User: Here is the target, an antibiotic biosynthesis monooxygenase from Gammaproteobacteria: MLGIVAVLQAQAGKGDALAAEMNKIAAEVRKEEGNHAYNVHQSLDDKDVVMIYEQYTDQAALEAHRENMKGLGGGLKDLLAGRPDVKLFQLAQ

And here is the starting nanobody: EVQLVESGGGLVQTGDSLRLSCAASGSLDGILGMAWFRQAPGKQRELVARVFFSGSTKYADFAKVRFTISRDTAKQTVYLQMSSLRPEDTAVYYCAVDTEFDDYWGQGTQVTVSS

Computed backbone of the complex, before any changes:
């Protein structure tokens, strides 16, 4: 089980729009066979900071997600202030 | 920030082999794999091959038989071994890294195949 934490910086004043767009994306991502979580969070300290928590069965599921994301992410360029900060984790057992 | 340095391009003749290299430096955090793309004059950039850090690979149909992508994990380097080169393989070859959200591209290396 792989975990992902992605932190996204919205352009100034666009945090609510970014969160809404990520929730639309989340609905499509949850249809992926290997996705187990895609949860959109907005920072309590800065509403222009959005965090996504994600879970995938394995690396093959994550690769499939990346291919699916190519069709979903087209509207994010105008909402983001920079590159998302993405960290990958292995479920510790 | 990741930086990509391609090398190994040049002028070769039909039937020759050529090996391209791409060294990545900086943080590979959030990067799922590395890839080679190419762009011939007047055409769109197209995937040649991709290797995920899991070890799985993906090839374009034109590359499946003649090209091999490989990775040296110790050096953070990806290679493209090209065999039986043809004039239609003439293009700028770009190294790329693949993230969840986008691809980042190197400057490219020119490959020219003469008859």
């Amino acid at each position: 089980m792989l975990g992902i934490v992605a932190v996204l910086q919205a352009q100034a004043g666009k945090g609510d729009a970014l969160a809404a767009e990520m929730n639309k994306i989340a609905a499509e991502v949850r249809k992926e066979e290997g996705n187990h979580a895609y949860n959109v969070h907005q920072s309590l300290d800065d509403k222009d900071v959005v965090m996504i928590y994600e879970q995938y069965t394995d690396q093959a599921a994550l690769e499939a997600h990346r291919e699916n994301m190519k069709g979903l992410g087209g509207g994010l360029k105008d909402l983001l202030a920079g590159r998302p900060d993405v960290k990958l984790f292995q479920l510790a057992q | 920030e990741v930086q990509l340095v391609e090398s190994g391009g040049g002028l070769v003749q039909t039937g020759d082999s050529l090996r391209l290299s791409c060294a990545a430096s900086g943080s590979l955090d959030g990067i799922l794999g590395m890839a080679w793309f190419r762009q011939a004059p007047g055409k769109q950039r197209e995937l040649v091959a991709r290797v995920f850090f899991s070890g799985s690979t993906k090839y374009a149909d034109f590359a499946k038989v003649r090209f091999t992508i490989s990775r040296d994990t110790a050096k953070q380097t990806v290679y493209l071994q090209m065999s039986s080169l043809r004039p239609e393989d003439t293009a700028v070859y770009y190294c790329a890294v693949d993230t969840e959200f986008d691809d980042y591209w190197g400057q490219g290396t020119q490959v020219t195949v003469s008859s």

Where does it sit?

Model: In the model, it covers the target's helix from Gln59 to Lys70 and the strand around Val86, while its Phe101 enters a hydrophobic pocket. Numbering runs sequentially along each chain, without an antibody scheme. Structures and outcomes alike are computed predictions, with nothing measured in a lab. Each candidate carries replacements in the binder and is compared with the parent, the best design so far.

User: Does D98N leave binding intact?

Model: Yes, predicted binding is essentially untouched. In CDR3, Asp98 forms a salt bridge with the target's Arg66. Asn98 trades it for a backbone hydrogen bond, and the binder's Gly30 gains another to Arg66, which may compensate. The starting design remains the parent.

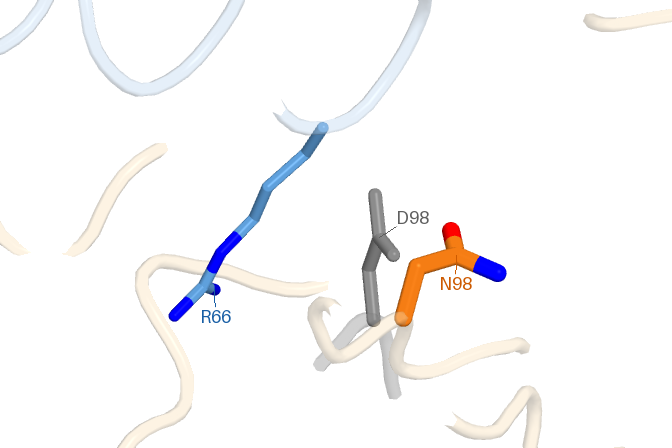
D98N beside the target's Arg66, with the old side chain gray, the new one orange and target residues blue. Here and below, any dashes link polar atoms that lie close in one sampled model; the text follows the consensus of the predictions, so the two can differ.

User: Do D102E and Y104F together make a better or a worse binder?

Model: Neither; it is predicted to stay comparable. In CDR3, Asp102 only grazes the target's Arg66, and Glu102 adds only faint contact with Arg83 and Pro84. Phe104 rests against Arg83 as tyrosine does, suggesting the hydroxyl matters little.

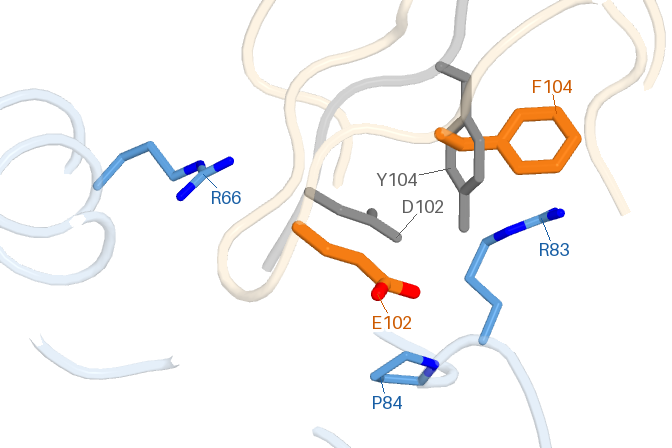
D102E and Y104F with the target's Arg66, Arg83 and Pro84.

User: Could D102N cost the binder some of its grip?

Model: No, the predicted grip stays as before. Asn102 brushes the target's Leu80 instead of Arg66, so the lost charge apparently does little work here.

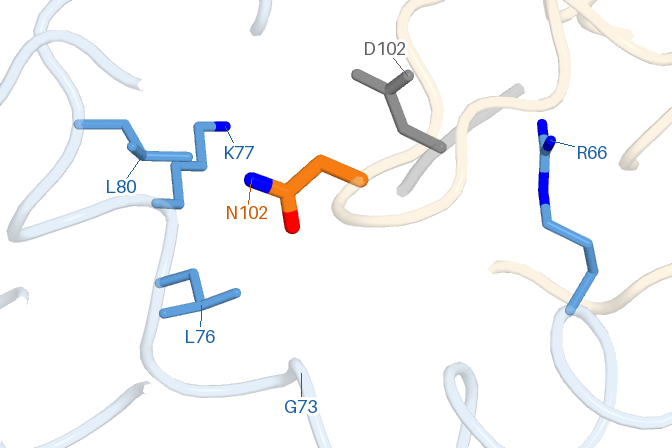
D102N with the target's Arg66, Leu76, Lys77 and Leu80.

User: Would you keep or drop the candidate with L32R and Y104R?

Model: Drop it; predicted binding suffers, and the model finds no reliable placement. Leu32 in CDR1 lies against the target's Leu62 and Arg66, and Tyr104 against Arg83. Both replacements put positive charge near target arginines, so repulsion is plausible, but neither can be blamed alone.

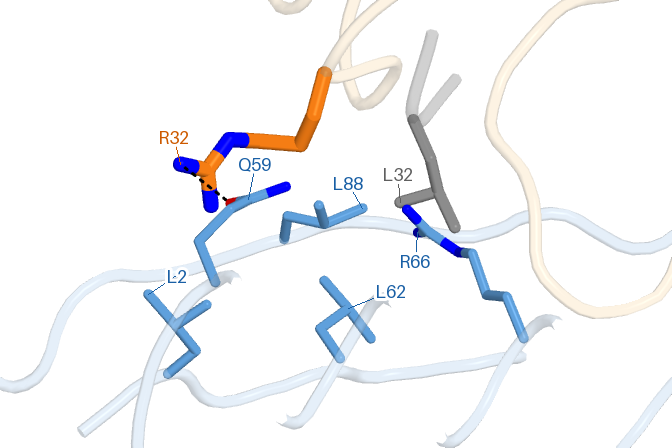
The L32R replacement with the target's Gln59, Leu62 and Arg66.

User: Does F52K leave binding intact?

Model: Yes, essentially, according to the prediction. In CDR2, Lys52 leans on the target's Glu63 just as phenylalanine does, but forms no salt bridge despite the opposite charges. The binder's Ser56 also loses its hydrogen bond to Glu63.

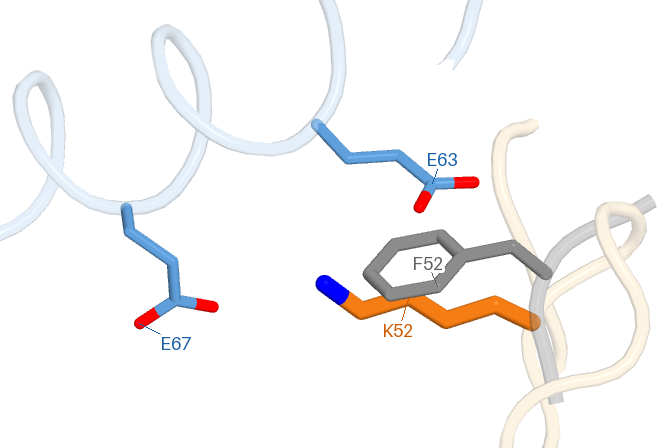
F52K beside the target's Glu63 and Glu67.

User: Is the binder better or worse with D29E?

Model: Neither; the two are comparable in the model. Asp29 in CDR1 forms a salt bridge with the target's Lys87. The longer glutamate preserves it and adds some packing, without evident benefit.

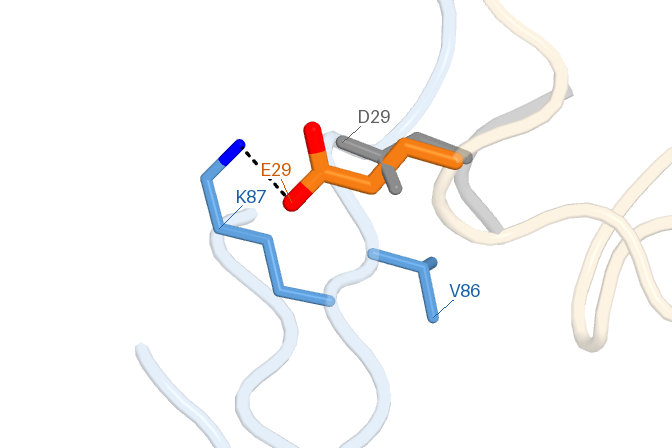
D29E next to the target's Val86 and Lys87.

User: Could D102W loosen the grip?

Model: No, the computed grip holds steady. Tryptophan merely skims the target's Lys70 in place of Arg66, so its large ring seems to find nothing to fill. The binder's Phe101 loses contact with Val86, at no apparent cost.

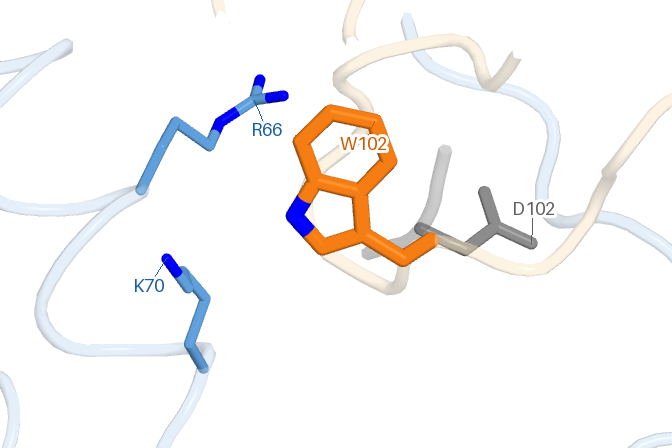
D102W with the target's Arg66 and Lys70.

User: Would you keep F101L combined with D102R?

Model: Either way; predicted binding doesn't shift, so the parent stands. In CDR3, Phe101 touches the target's Ala6, Leu8, Met69, Leu76, Pro84 and Val86. Leucine retains Leu8, Leu76 and Pro84 and exchanges the rest for Met22 and Leu80, while Arg102 settles against Lys77. The pocket seems to accept another greasy side chain, at least in this pairing.

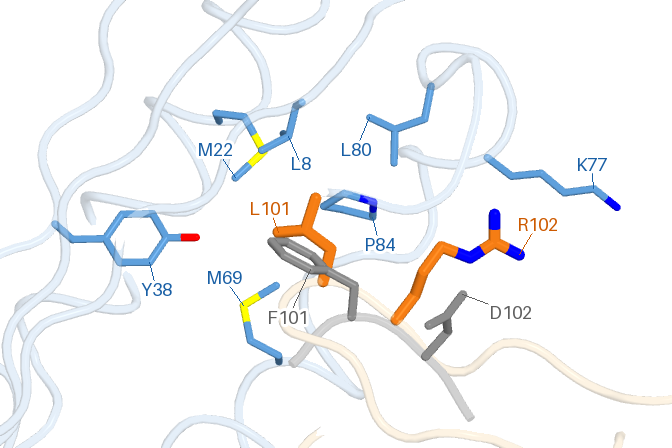
F101L and D102R among the target's Leu8, Met22, Met69, Lys77, Leu80 and Pro84.

User: Does binding survive E100R intact?

Model: No, it impairs predicted binding, and the complex becomes uncertain. Glu100 in CDR3 nestles against the target's His65 and hydrogen-bonds to it. Arginine might seem to suit the target's nearby Glu54, but its bulk, the neighboring Arg66 or a lost His65 bond may outweigh that attraction.

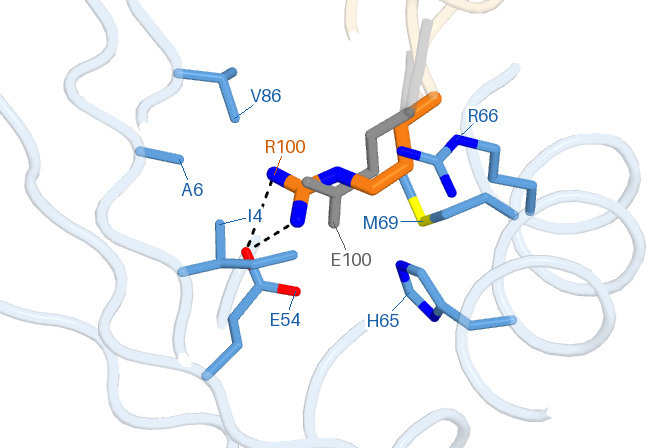
E100R with the target's Glu54, His65, Arg66 and Met69.

User: Does L32I make a better or a worse binder?

Model: A better binder, by prediction. Isoleucine keeps leucine's contacts with the target's Leu62 and Arg66 and adds Glu63, while the binder's Asp98 gains a backbone hydrogen bond to Arg66. Branching closer to the backbone may fit this helix more snugly. This candidate becomes the parent.

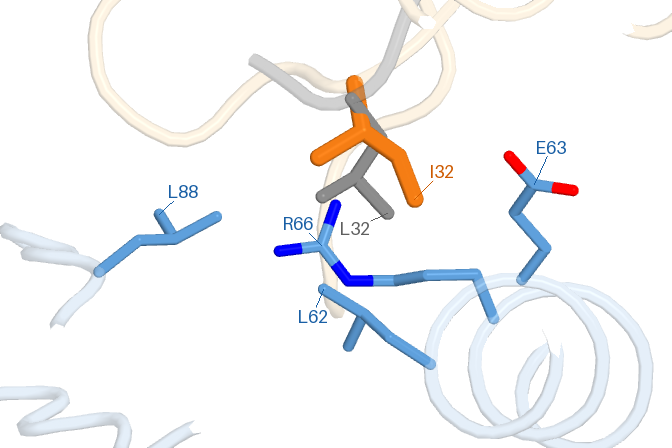
L32I against the target's Leu62, Glu63 and Arg66.

User: Could S27E cost it some grip?

Model: Yes, the predicted grip loosens. Ser27 in CDR1 has no lasting contact with the target, and the glutamate candidate cannot be placed with confidence, so the contacts offer no explanation.

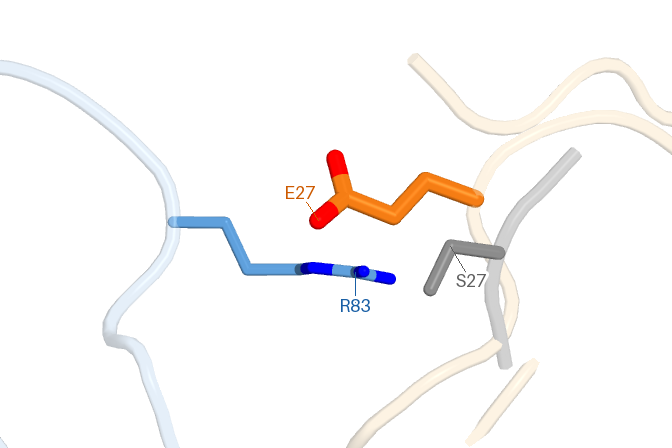
S27E laid onto the parent's pose, with the target's Arg83.

User: Would you keep or drop D29T together with D98I?

Model: Keep it as the new parent; predicted binding improves. In the outgoing parent, Asp29 and Asp98 form salt bridges with the target's Lys87 and Lys70, respectively. Thr29 only brushes Val86 and Lys87, while Ile98 lies along Arg66, whose hydrocarbon stem can suit a nonpolar neighbor. The binder's Asp103 gains a salt bridge to Arg66, and CDR2 rearranges its contacts with Glu63 and Glu67. Neither replacement can take the credit alone.

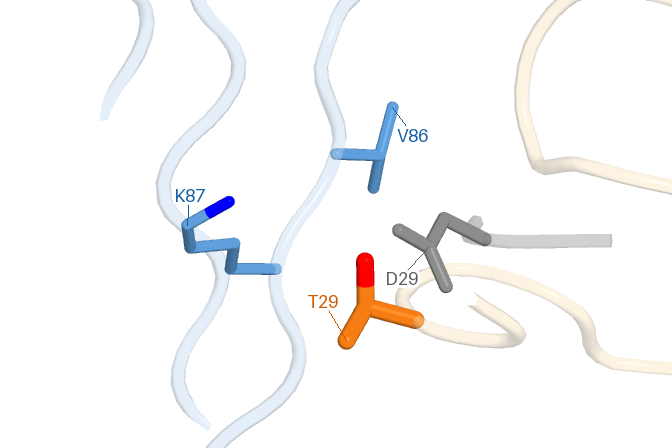
The D29T replacement beside the target's Val86 and Lys87.

User: Do F101I and Y104E leave binding intact?

Model: No, they severely impair predicted binding, leaving no trustworthy arrangement. Phe101 fills the target's pocket and Tyr104 covers its Arg83. Isoleucine may be the wrong shape for the pocket, or glutamate a poor substitute for the ring; the pair cannot tell us which.

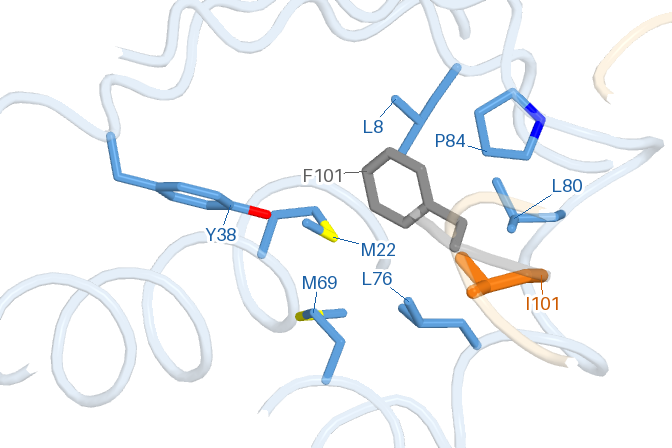
The F101I replacement among the target's Leu8, Met22, Met69 and Pro84.

User: Is F52Y a change for better or worse?

Model: For better, the model predicts. Tyrosine preserves the ring's contacts with the target's Glu63 and Glu67, reaches Arg66, and hydrogen-bonds to Glu67. The added hydroxyl probably suits this charged helix face. This candidate is now the parent.

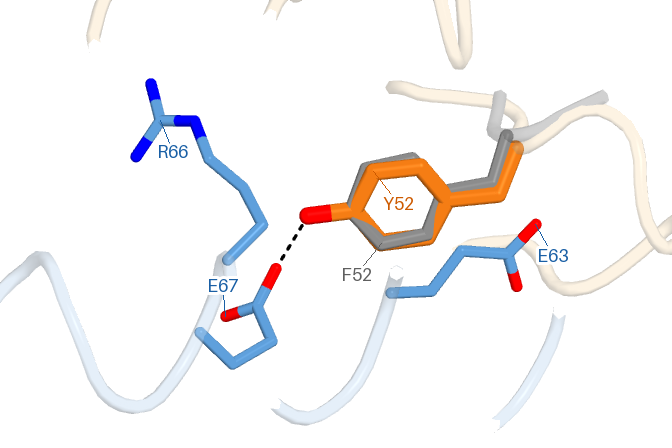
F52Y with the target's Glu63, Arg66 and Glu67.

User: Could F101Q weaken the grip?

Model: Yes, the predicted grip loosens sharply. Of the target's Ala6, Leu8, Met69, Pro84 and Val86, glutamine retains only Pro84. The binder also loses hydrogen bonds from Thr29 and Gly30 to Val86, and from Phe53 to Glu63. A polar amide presumably anchors poorly in this greasy pocket, unsettling the other loops.

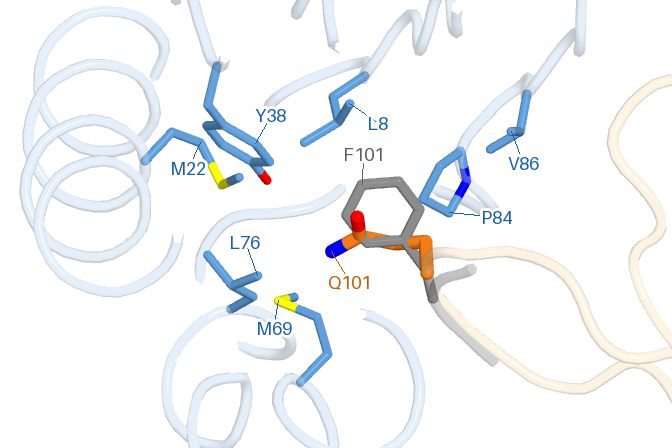
F101Q among the target's Leu8, Met69, Pro84 and Val86.

User: Keep or drop S54D with D103E?

Model: Drop it; binding is expected to suffer. In CDR2, Ser54 hydrogen-bonds to the target's Glu63, whereas Asp54 sits against Gln59. In CDR3, Glu103 only grazes Arg66 and Lys70, giving up aspartate's salt bridge to Arg66. The binder's Tyr52 also loses its bond to Glu67. Either replacement could be responsible.

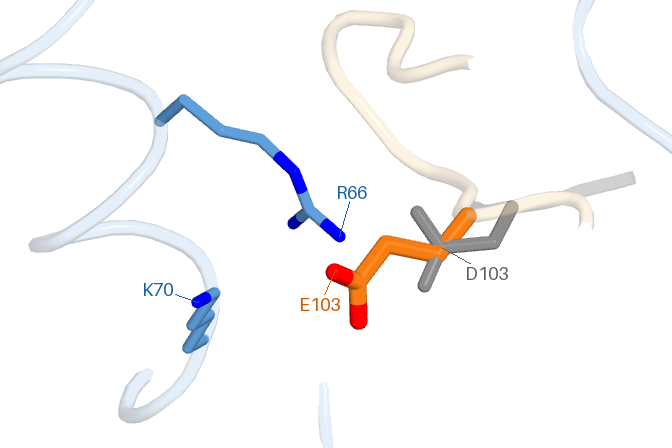
The D103E replacement with the target's Arg66 and Lys70.

User: Does I31P leave binding intact?

Model: No, it impairs binding in the model. Neither residue at this CDR1 position steadily touches the target, and the binder's Phe101 even gains contact with Met22, so contacts don't explain it. Proline may constrain the loop unfavorably.

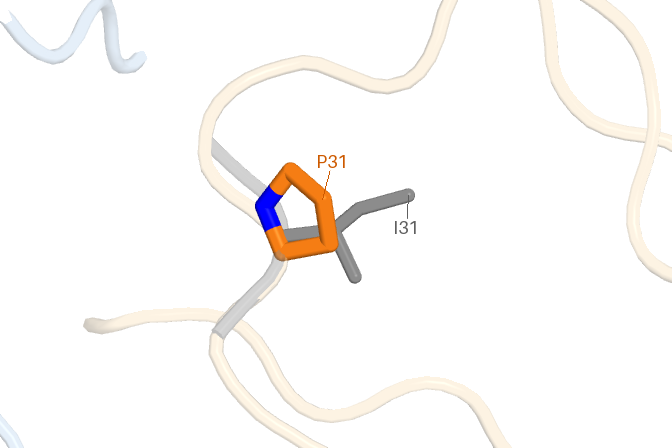
I31P, with no target residue close enough to be drawn.

User: Does F101E give a better or a worse binder?

Model: A far worse one, by prediction, with no dependable docking. Phenylalanine's hydrophobic contacts give way to a charge that is probably costly to bury, especially near the target's Glu54.

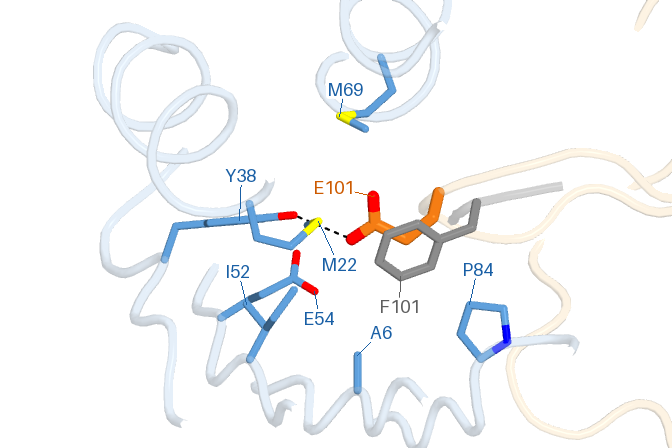
F101E with the target's Ala6, Tyr38, Glu54, Met69 and Pro84.

User: Could S54D with I98D cost some grip?

Model: Yes, the modelled grip loosens. Asp54 again trades serine's hydrogen bonds with the target's Glu63 for contact with Gln59. Asp98 swaps isoleucine's packing against Arg66 for a salt bridge, but lies near the like-charged Glu63. The binder's Arg50 and Tyr52 both let go of Glu67. Repulsion from the acidic helix is plausible, though S54D never appears alone.

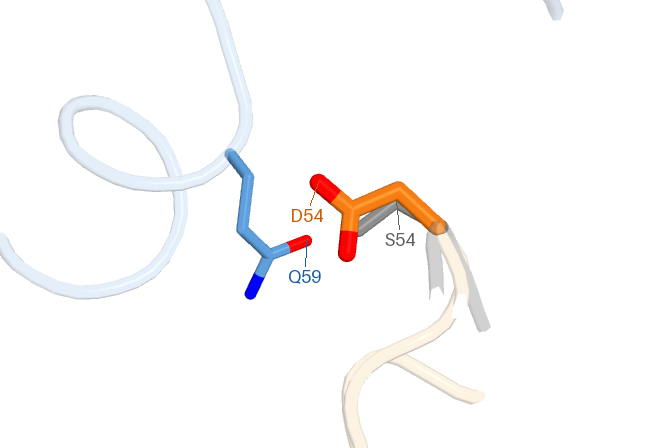
S54D near the target's Gln59, with the parent laid onto the new pose.

User: Which design comes out best overall?

Model: The one carrying D29T, L32I, F52Y and D98I. It is predicted to bind far better than the start, though confidence in its interface is only moderate.

Its sequence is: EVQLVESGGGLVQTGDSLRLSCAASGSLTGIIGMAWFRQAPGKQRELVARVYFSGSTKYADFAKVRFTISRDTAKQTVYLQMSSLRPEDTAVYYCAVITEFDDYWGQGTQVTVSS

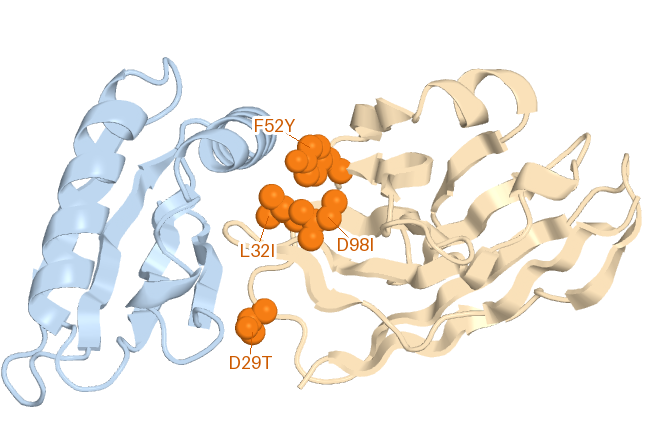
The final complex, with the target pale blue, the binder pale orange and side chains that differ from the start as orange spheres.

User: So what does this target want from a binder?

Model: The predictions favor a large hydrophobic anchor at binder position 101, in the pocket lined by the target's Ala6, Leu8, Met69, Pro84 and Val86. Phenylalanine serves, and leucine is tolerated alongside Arg102. Along the target's helix, they favor Ile32 against Leu62 and Arg66, Tyr52 bonding to Glu67, and Ile98 against Arg66, a choice seen only together with Thr29.

They also support retaining the binder's Glu100 at His65, Ser54 at Glu63, Asp103 at Arg66 and an aromatic ring at 104 against Arg83, although the last three rest on paired replacements. Position 102 is permissive.

They argue against glutamine or glutamate at 101, arginine at 100, paired arginines at 32 and 104, and probably aspartate at 54. Glutamate at 27 and proline at 31 are also best avoided, even though the original residues there make no steady contact with the target.